Sequence changes in a 63-residue minibinder for a radical SAM core domain-containing protein

The target is a radical SAM core domain-containing protein from an Acidobacteriota bacterium; the sequence used may be one domain of it.

Target sequence: MIVRDVELLRKFAENNHLSVHVTVTTMDIELARILEPRAPRPDLRMQTVRELANAGLSVGVNCAPVLPEITDSVANLESVVAAALEAGAHRIHANPLYLKPCSEKVFMPFLAEQFPHLVEGYKQRYAKGAFLSKSYHERISKLMDRLLQKHNFRPRRRERRFIQTPEWQEEQMKLF

Starting binder: MFRLPGYRVLSADIYILFGDRIIIALIAEDEDGEEYWGVVEASADDLSDFRRLNFPASELRRR

A model of the two together, with the target as the first chain:
Amino acid sequence: MIVRDVELLRKFAENNHLSVHVTVTTMDIELARILEPRAPRPDLRMQTVRELANAGLSVGVNCAPVLPEITDSVANLESVVAAALEAGAHRIHANPLYLKPCSEKVFMPFLAEQFPHLVEGYKQRYAKGAFLSKSYHERISKLMDRLLQKHNFRPRRRERRFIQTPEWQEEQMKLF
Amino acid sequence: MFRLPGYRVLSADIYILFGDRIIIALIAEDEDGEEYWGVVEASADDLSDFRRLNFPASELRRR
């Protein structure tokens, strides 16, 4: 689908800024089917990243949301990092789950159904608000830094950021 | 490819998100060179749904 339009995207990018951002939470196909039953398999999403990168387009991989005790293991994050690098991603980020009240109404029933043993822990983690603790964020950030360094990731030069209004910044938090 | 009548699209960020949502954030300029931004959701089947974007100027916001 997006691959069908690669030539159009390439032509646009010749004279204008274009960046593509692809979310991949896990490379485990069985886990991905539980988390995102309607989304393409992780290997197919990475093939999209590869095709965009091979066409010379700026494409990044977001391992977002990072889900405590589901997708935050070293093994899971490393598998996503390794696959993104092999595919030619220009950027690789990971962002822990931001759980606003509207998202909580959808996510917590899902968690109770698929991971009932995690429900109490998640309630405790989000008891004070929509963000995970500062120490959790620091742990994930440091882990990602170590993984990227271990795999010799060299981010390409960043192009100009698209929008910096407060309204867009709030909406961007919801994307991850 | 990004056609928005009365505007020239200068910049696009395309997000393929969790749950297979596609979001496109645009910067465009009008005939006088004034810059605007906008956000639209594309269908999962066709990135070029922005070819069908009838994005009225009232939904663009001045940068």

All structures here are computed models, and whether a substitution raises, lowers or preserves binding is likewise judged by computation, not measured in a laboratory.

The first mutant carries D46Q, in helix 1 of the binder, and its predicted effect is neutral: it scores level with the baseline, which at this point is the starting design. Neither the acidic D46 nor the uncharged Q46 keeps a steady contact with the target, so the lost charge probably has little to act on. The baseline stays as it is.

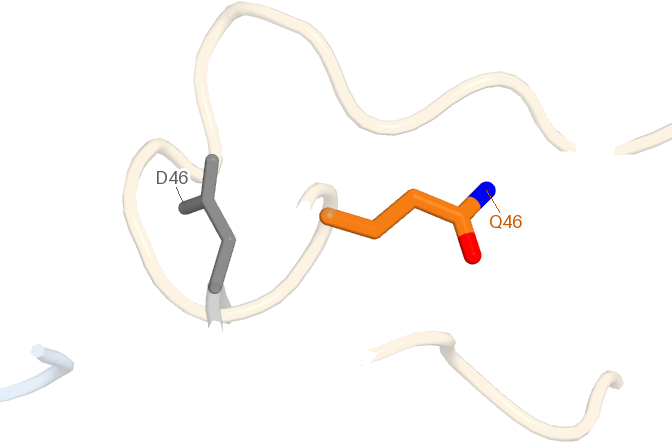
D46Q in the binder, with no target residue close enough to draw; here and in later close-ups the old side chain is gray, the new one orange and the target's residues blue. Only one of the repeated predictions is pictured each time, with dashes for its possible hydrogen bonds; a bond that most other predictions lack is treated as absent in the text.

The next mutant is F2V/L10P, and its modelled interface deteriorates badly. In the baseline, F2 sits in the binder's N-terminal loop against the target's F12, a contact that the smaller V2 loses. P10, in strand 1, still shares a backbone hydrogen bond with the target's H17, but the whole pose shifts. Binder residue V9 leaves F12, and D13 loses its hydrogen bond to H21. Proline generally fits poorly within a strand, which may contribute, though the two substitutions are not separated. Neither is kept.

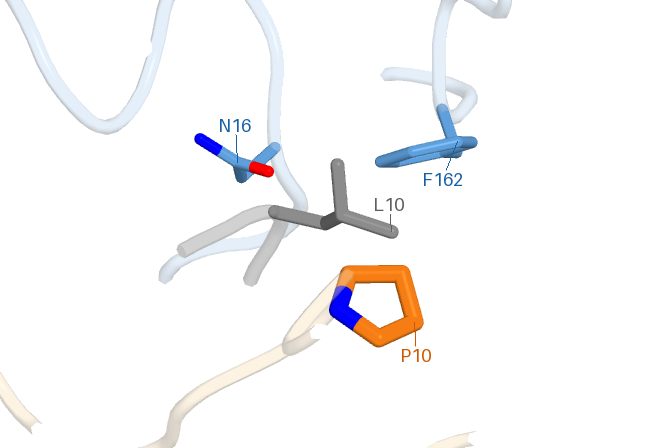
L10P in strand 1 of the binder, with the target's N16 and F162.

V39A/L47Y comes next, and computed binding is essentially unchanged. In strand 3, both V39 and the smaller A39 rest against the target's W168. In helix 1, L47 lies at the margin near the target's I2 and D5, while Y47 only brushes M1. Position 39 therefore seems to need little bulk to keep its contact, and the larger ring at 47 finds no firm partner. The baseline is retained.

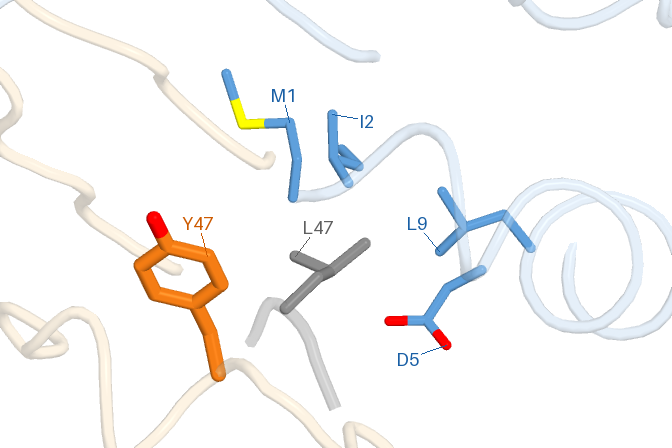
L47Y in helix 1 of the binder, near the target's M1, I2, D5 and L9.

I23L is tested alone, and this mutant ranks higher than the baseline. I23, in strand 2, packs against the target's L175; L23 keeps that contact and also reaches W168. Elsewhere, the binder's S11 and I27 now touch R161, while Y15 gives up L175. The two side chains are equally greasy but branch differently, so the likely benefit is the added hydrophobic contact with W168. I23L is carried forward.

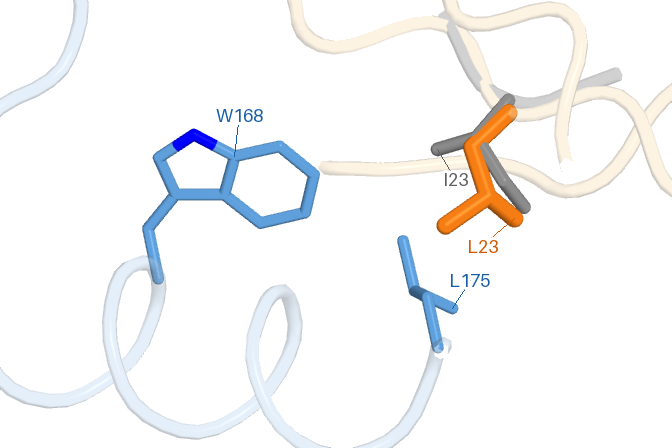
I23L in strand 2 of the binder, beside the target's W168 and L175.

On that new baseline, G19R/S48R is introduced, and the interface is again predicted to improve. G19, in the loop after strand 1, offers only backbone hydrogen bonds, to the target's E36 and R45. R19 keeps the one to E36, packs against that residue, and adds a side-chain hydrogen bond to the backbone of L35. R48, in helix 1, lies against the target's R4, which has the same charge. A positive side chain beside acidic E36 is the more plausible source of the gain, but the pair is not split. Both substitutions join the baseline.

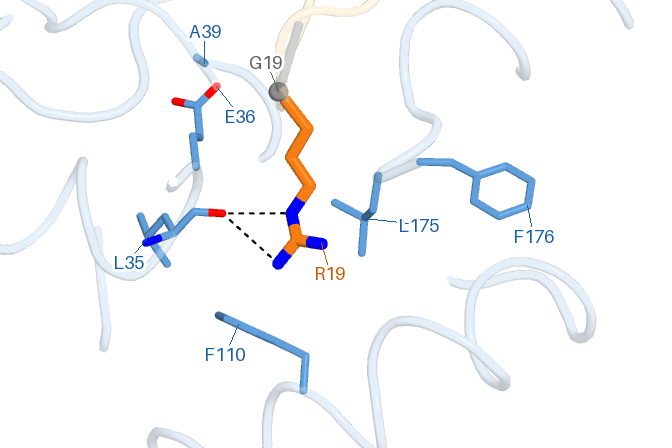
G19R in the binder loop, with the target's L35, E36 and F176 among the residues drawn.

A12S/I16V follows, and it scores far below the baseline. Both residues lie in strand 1. A12 packs on the target's F12 and shares backbone hydrogen bonds with H17 and S19; I16 does the same with H21 and T23 while packing on V22. The model finds no reliable placement for the mutant, so its contacts cannot explain the fall or divide the blame. Neither substitution is adopted.

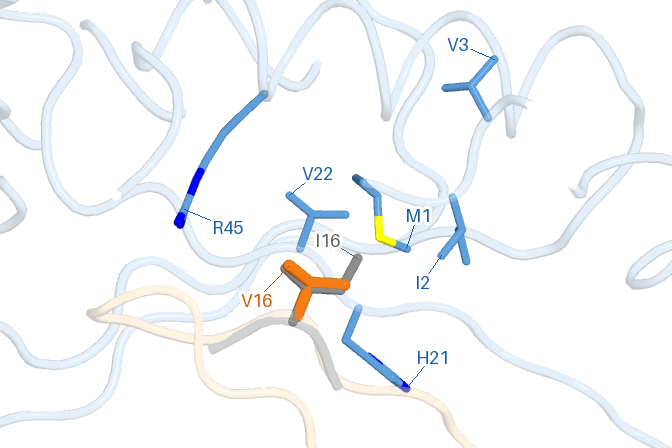
I16V in strand 1 of the binder, with the target's H21, V22 and R45 among the residues drawn.

The S11D/F18L mutant also ranks far lower. D11 still packs on the target's H17, as S11 does. At the end of strand 1, F18 touches T25, L35, E36, P65 and L175, whereas L18 holds only E36 and L175 and picks up T23. The neighbouring R19 loses its hydrogen bonds to L35 and E36 and drifts close to R38, another positive charge. Leucine is smaller than phenylalanine and lacks its ring, so it may fill this site less well, although S11D could share responsibility. The baseline does not move.

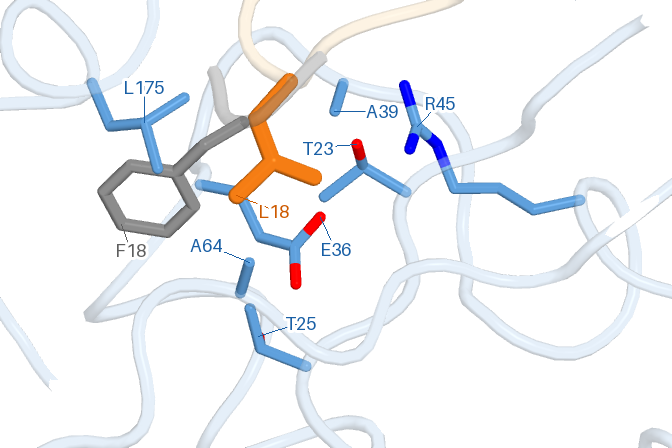
F18L at the end of the binder's strand 1, with the target's T23, T25, E36 and L175 among the residues drawn.

With F2L/A12V/F18M/A25L, the predicted effect is negative. L2 keeps F2's contact with the target's F12. V12 adds L18 to its contacts, and L25, in strand 2, adds F162 to A25's contact with W168. M18 keeps most of F18's partners but loses L35. Meanwhile, L10 loses its backbone hydrogen bond with H17, and V9 loses F12. The bulkier residues at 12 and 25 may crowd the interface despite their new contacts, but four simultaneous substitutions leave this open. All four are dropped.

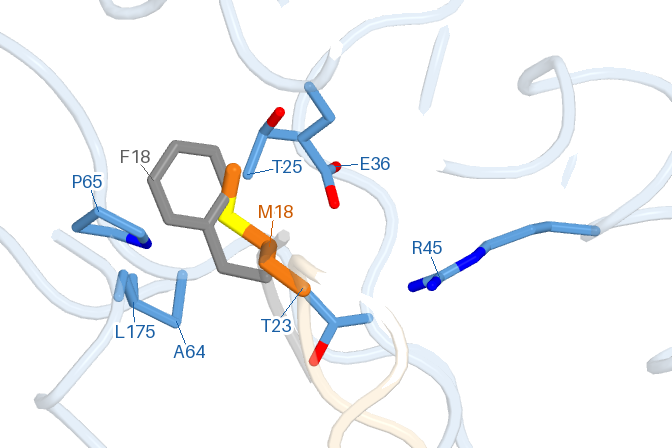
F18M in the binder, with the target's T23, T25, E36, P65 and L175 among the residues drawn.

V9I/D13E gives a mutant that scores above the baseline. I9 packs on the target's F12 just as V9 does. D13 makes one hydrogen bond, to H21; E13 makes hydrogen bonds to both H17 and H21 and packs on S19 and F162. Farther away, the binder's R61 forms a salt bridge with E167. Glutamate keeps the acid while lengthening the side chain, which probably explains its wider reach, though V9I may contribute. Both substitutions are carried forward.

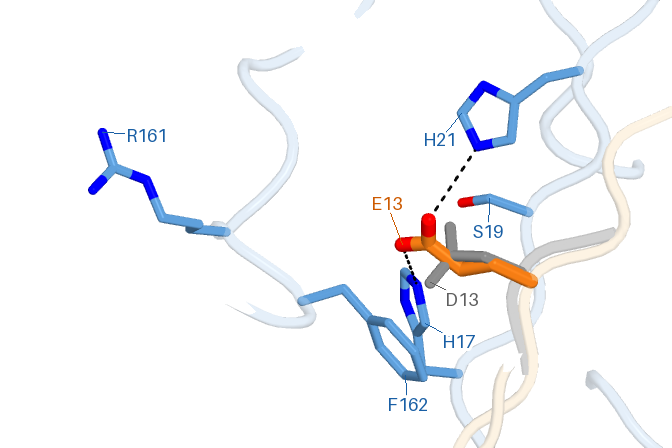
D13E in strand 1 of the binder, with the target's H17, S19, H21, R161 and F162.

I16V/F18P/D20N/F50L is next, and computed binding drops sharply. V16 retains its backbone hydrogen bonds with the target's H21 and T23 but loses another to R45. P18 gives up T25, L35, E36 and P65. N20, in strand 2, loses D20's contact with A39, and L50, in the loop after helix 1, keeps L8 but not L9. Replacing the aromatic ring at 18 with compact proline plausibly hurts, but no single substitution can be blamed. The baseline remains in place.

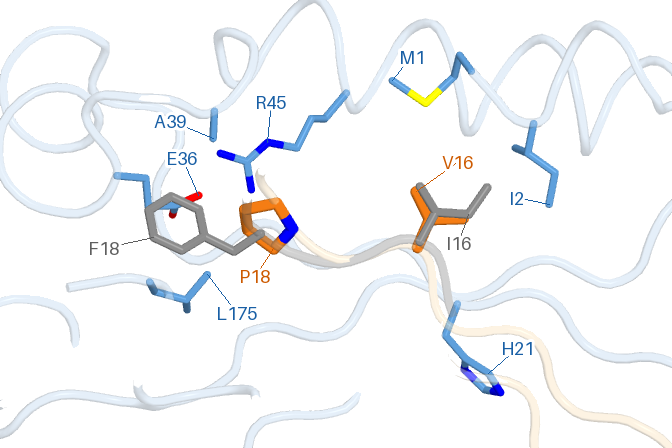
F18P and I16V in the binder, with the target's H21, E36, A39, R45 and L175 among the residues drawn.

For R19E/F50L, the modelled interface is worse. E19 keeps the backbone hydrogen bond to the target's E36 and forms a salt bridge with R38, but loses R19's contact with F176 and its hydrogen bond to the backbone of L35. L50 gains a backbone hydrogen bond to D5 and packs on L9, not L8. An acid at 19 now sits close to acidic E36, and that repulsion may outweigh the new salt bridge; the share due to F50L is unknown. R19 and F50 stay.

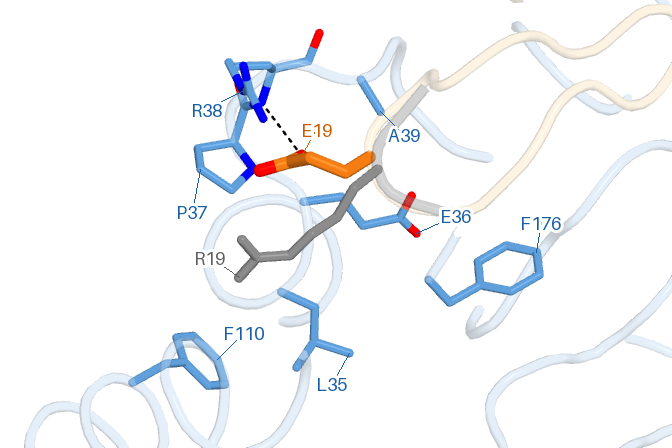
R19E in the binder loop, with the target's L35, E36, R38 and F176 among the residues drawn.

Y15H/L17M/D20N/F50L ranks higher than the baseline. H15 keeps Y15's contacts with the target's H21 and W168 but loses Q172, which M17 now touches while retaining its backbone hydrogen bond to R45. N20 packs on A39 and P40 and hydrogen-bonds to R45, where D20 had only A39. L50 keeps L9 and loses L8. The polar N20 meeting R45 is a likely contributor, but the gain belongs to the set. All four substitutions enter the baseline.

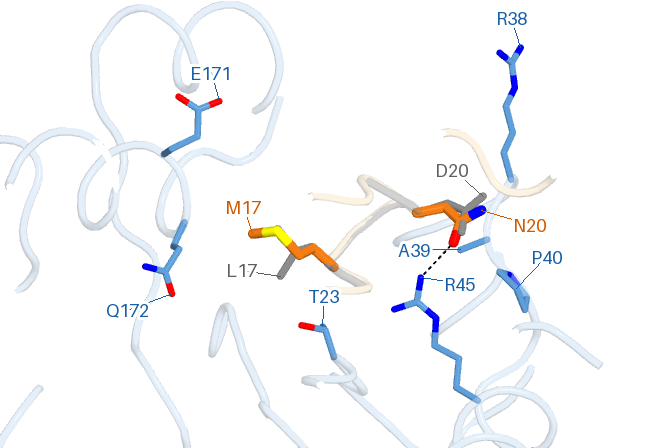
D20N and L17M in the binder, with the target's A39, P40, R45 and Q172 among the residues drawn.

The mutant F18M/D49S falls far below this baseline. M18 keeps all five of F18's target contacts and adds T23 and F176. S49 has no steady contact, whereas D49 lies near the target's D5, a like charge whose removal would not be expected to hurt. The listed contacts therefore do not explain the size of the loss; the missing aromatic ring at 18 is one possibility. Neither substitution is kept.

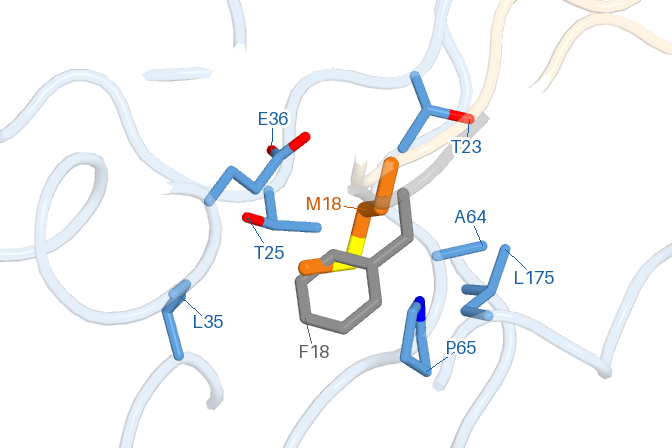
F18M in the binder, with the target's T25, L35, E36, P65 and L175 among the residues drawn.

R21M/R51H is tried next, and computed binding goes down. R21, in strand 2, forms a salt bridge with the target's E171 and a hydrogen bond to its backbone; M21 can only pack there, against E171, Q172 and L175. R51, in the loop after helix 1, pairs with D5 and packs on L8, while H51 merely approaches L8. The loss of two opposite-charge pairings is a reasonable explanation, with their shares unresolved. Both arginines remain.

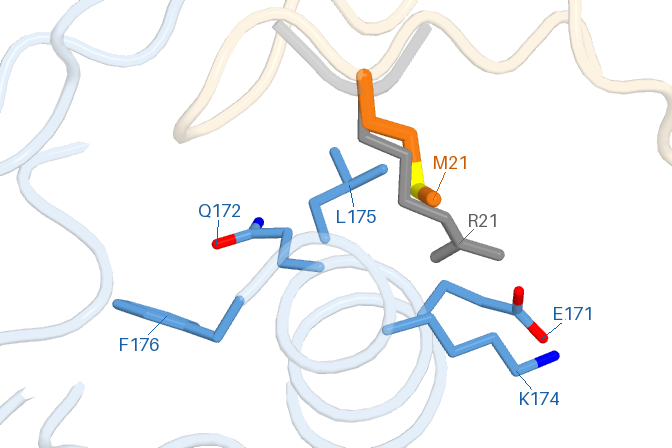
R21M in strand 2 of the binder, with the target's E171, Q172, K174, L175 and F176.

E13K, made alone, scores below the baseline. In this baseline E13 has only loose contacts around the target's H21, F162 and W168. K13 packs on W168, yet the binder's L23 loses that same residue and R21 loses its hydrogen bond to the backbone of E171. With no other substitution present, the reversed charge at 13 is a fair suspect. E13 is retained.

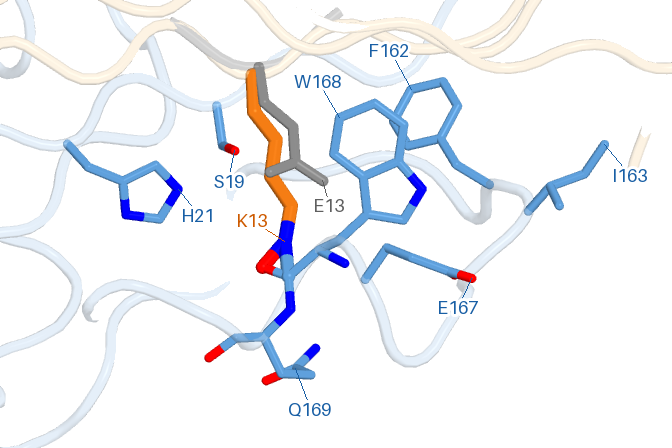
E13K in strand 1 of the binder, with the target's H21, F162, I163 and W168 among the residues drawn.

E13R/I16R produces a much poorer predicted interface. R13 packs on the target's H21, F162 and W168 and forms a salt bridge with E159. R16 keeps the backbone hydrogen bonds with H21 and T23 but loses I16's packing on V22, and the binder's I14 comes away from L9 and V20. Placing a charge where a greasy side chain met V22 probably costs binding, with E13R perhaps adding to it. The baseline is unchanged.

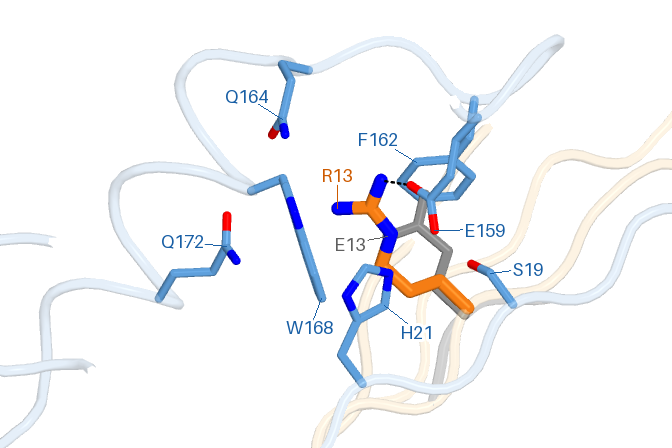
E13R in strand 1 of the binder, with the target's H21, E159, F162 and W168 among the residues drawn.

The best design overall is therefore the Y15H/L17M/D20N/F50L mutant, which also carries I23L, G19R, S48R, V9I and D13E. It is predicted to rank far above the starting design.

Final binder: MFRLPGYRILSAEIHIMFRNRILIALIAEDEDGEEYWGVVEASADDLRDLRRLNFPASELRRR

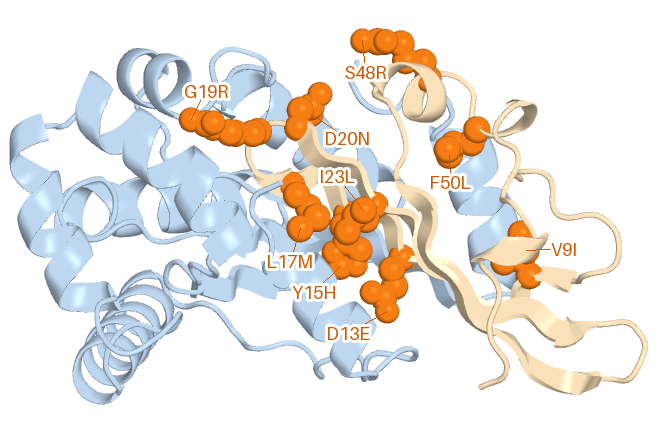
The whole final complex, with the target pale blue, the binder pale orange and the side chains that differ from the start shown as orange spheres.

The predictions favor a binder whose strand 1 lines up with the target's H17 to T23 through backbone hydrogen bonds. Along it, position 12 appears to suit a small, nonpolar alanine facing F12, and position 16 a greasy isoleucine against V22, though changes at both were tested only in combinations. Position 18 favors phenylalanine: leucine, methionine and proline all appear only in lower-ranked mutants, always with other substitutions. Position 13 favors an acid near H17 and H21; lysine, tested alone, is predicted to be worse.

Around that strand, leucine at 23 has the clearest support, since it was tested alone and reaches both W168 and L175. Arginine suits 19, beside E36, and arginines at 21 and 51 can pair with E171 and D5. Asparagine at 20 can meet R45, but it appears in both a better and a worse combination, as does leucine at 50, so their value seems to depend on context. The things to avoid are proline within strand 1, a positive charge at 13, a charged side chain facing V22, and an acid beside E36. Position 46, without steady target contact, looks free to vary.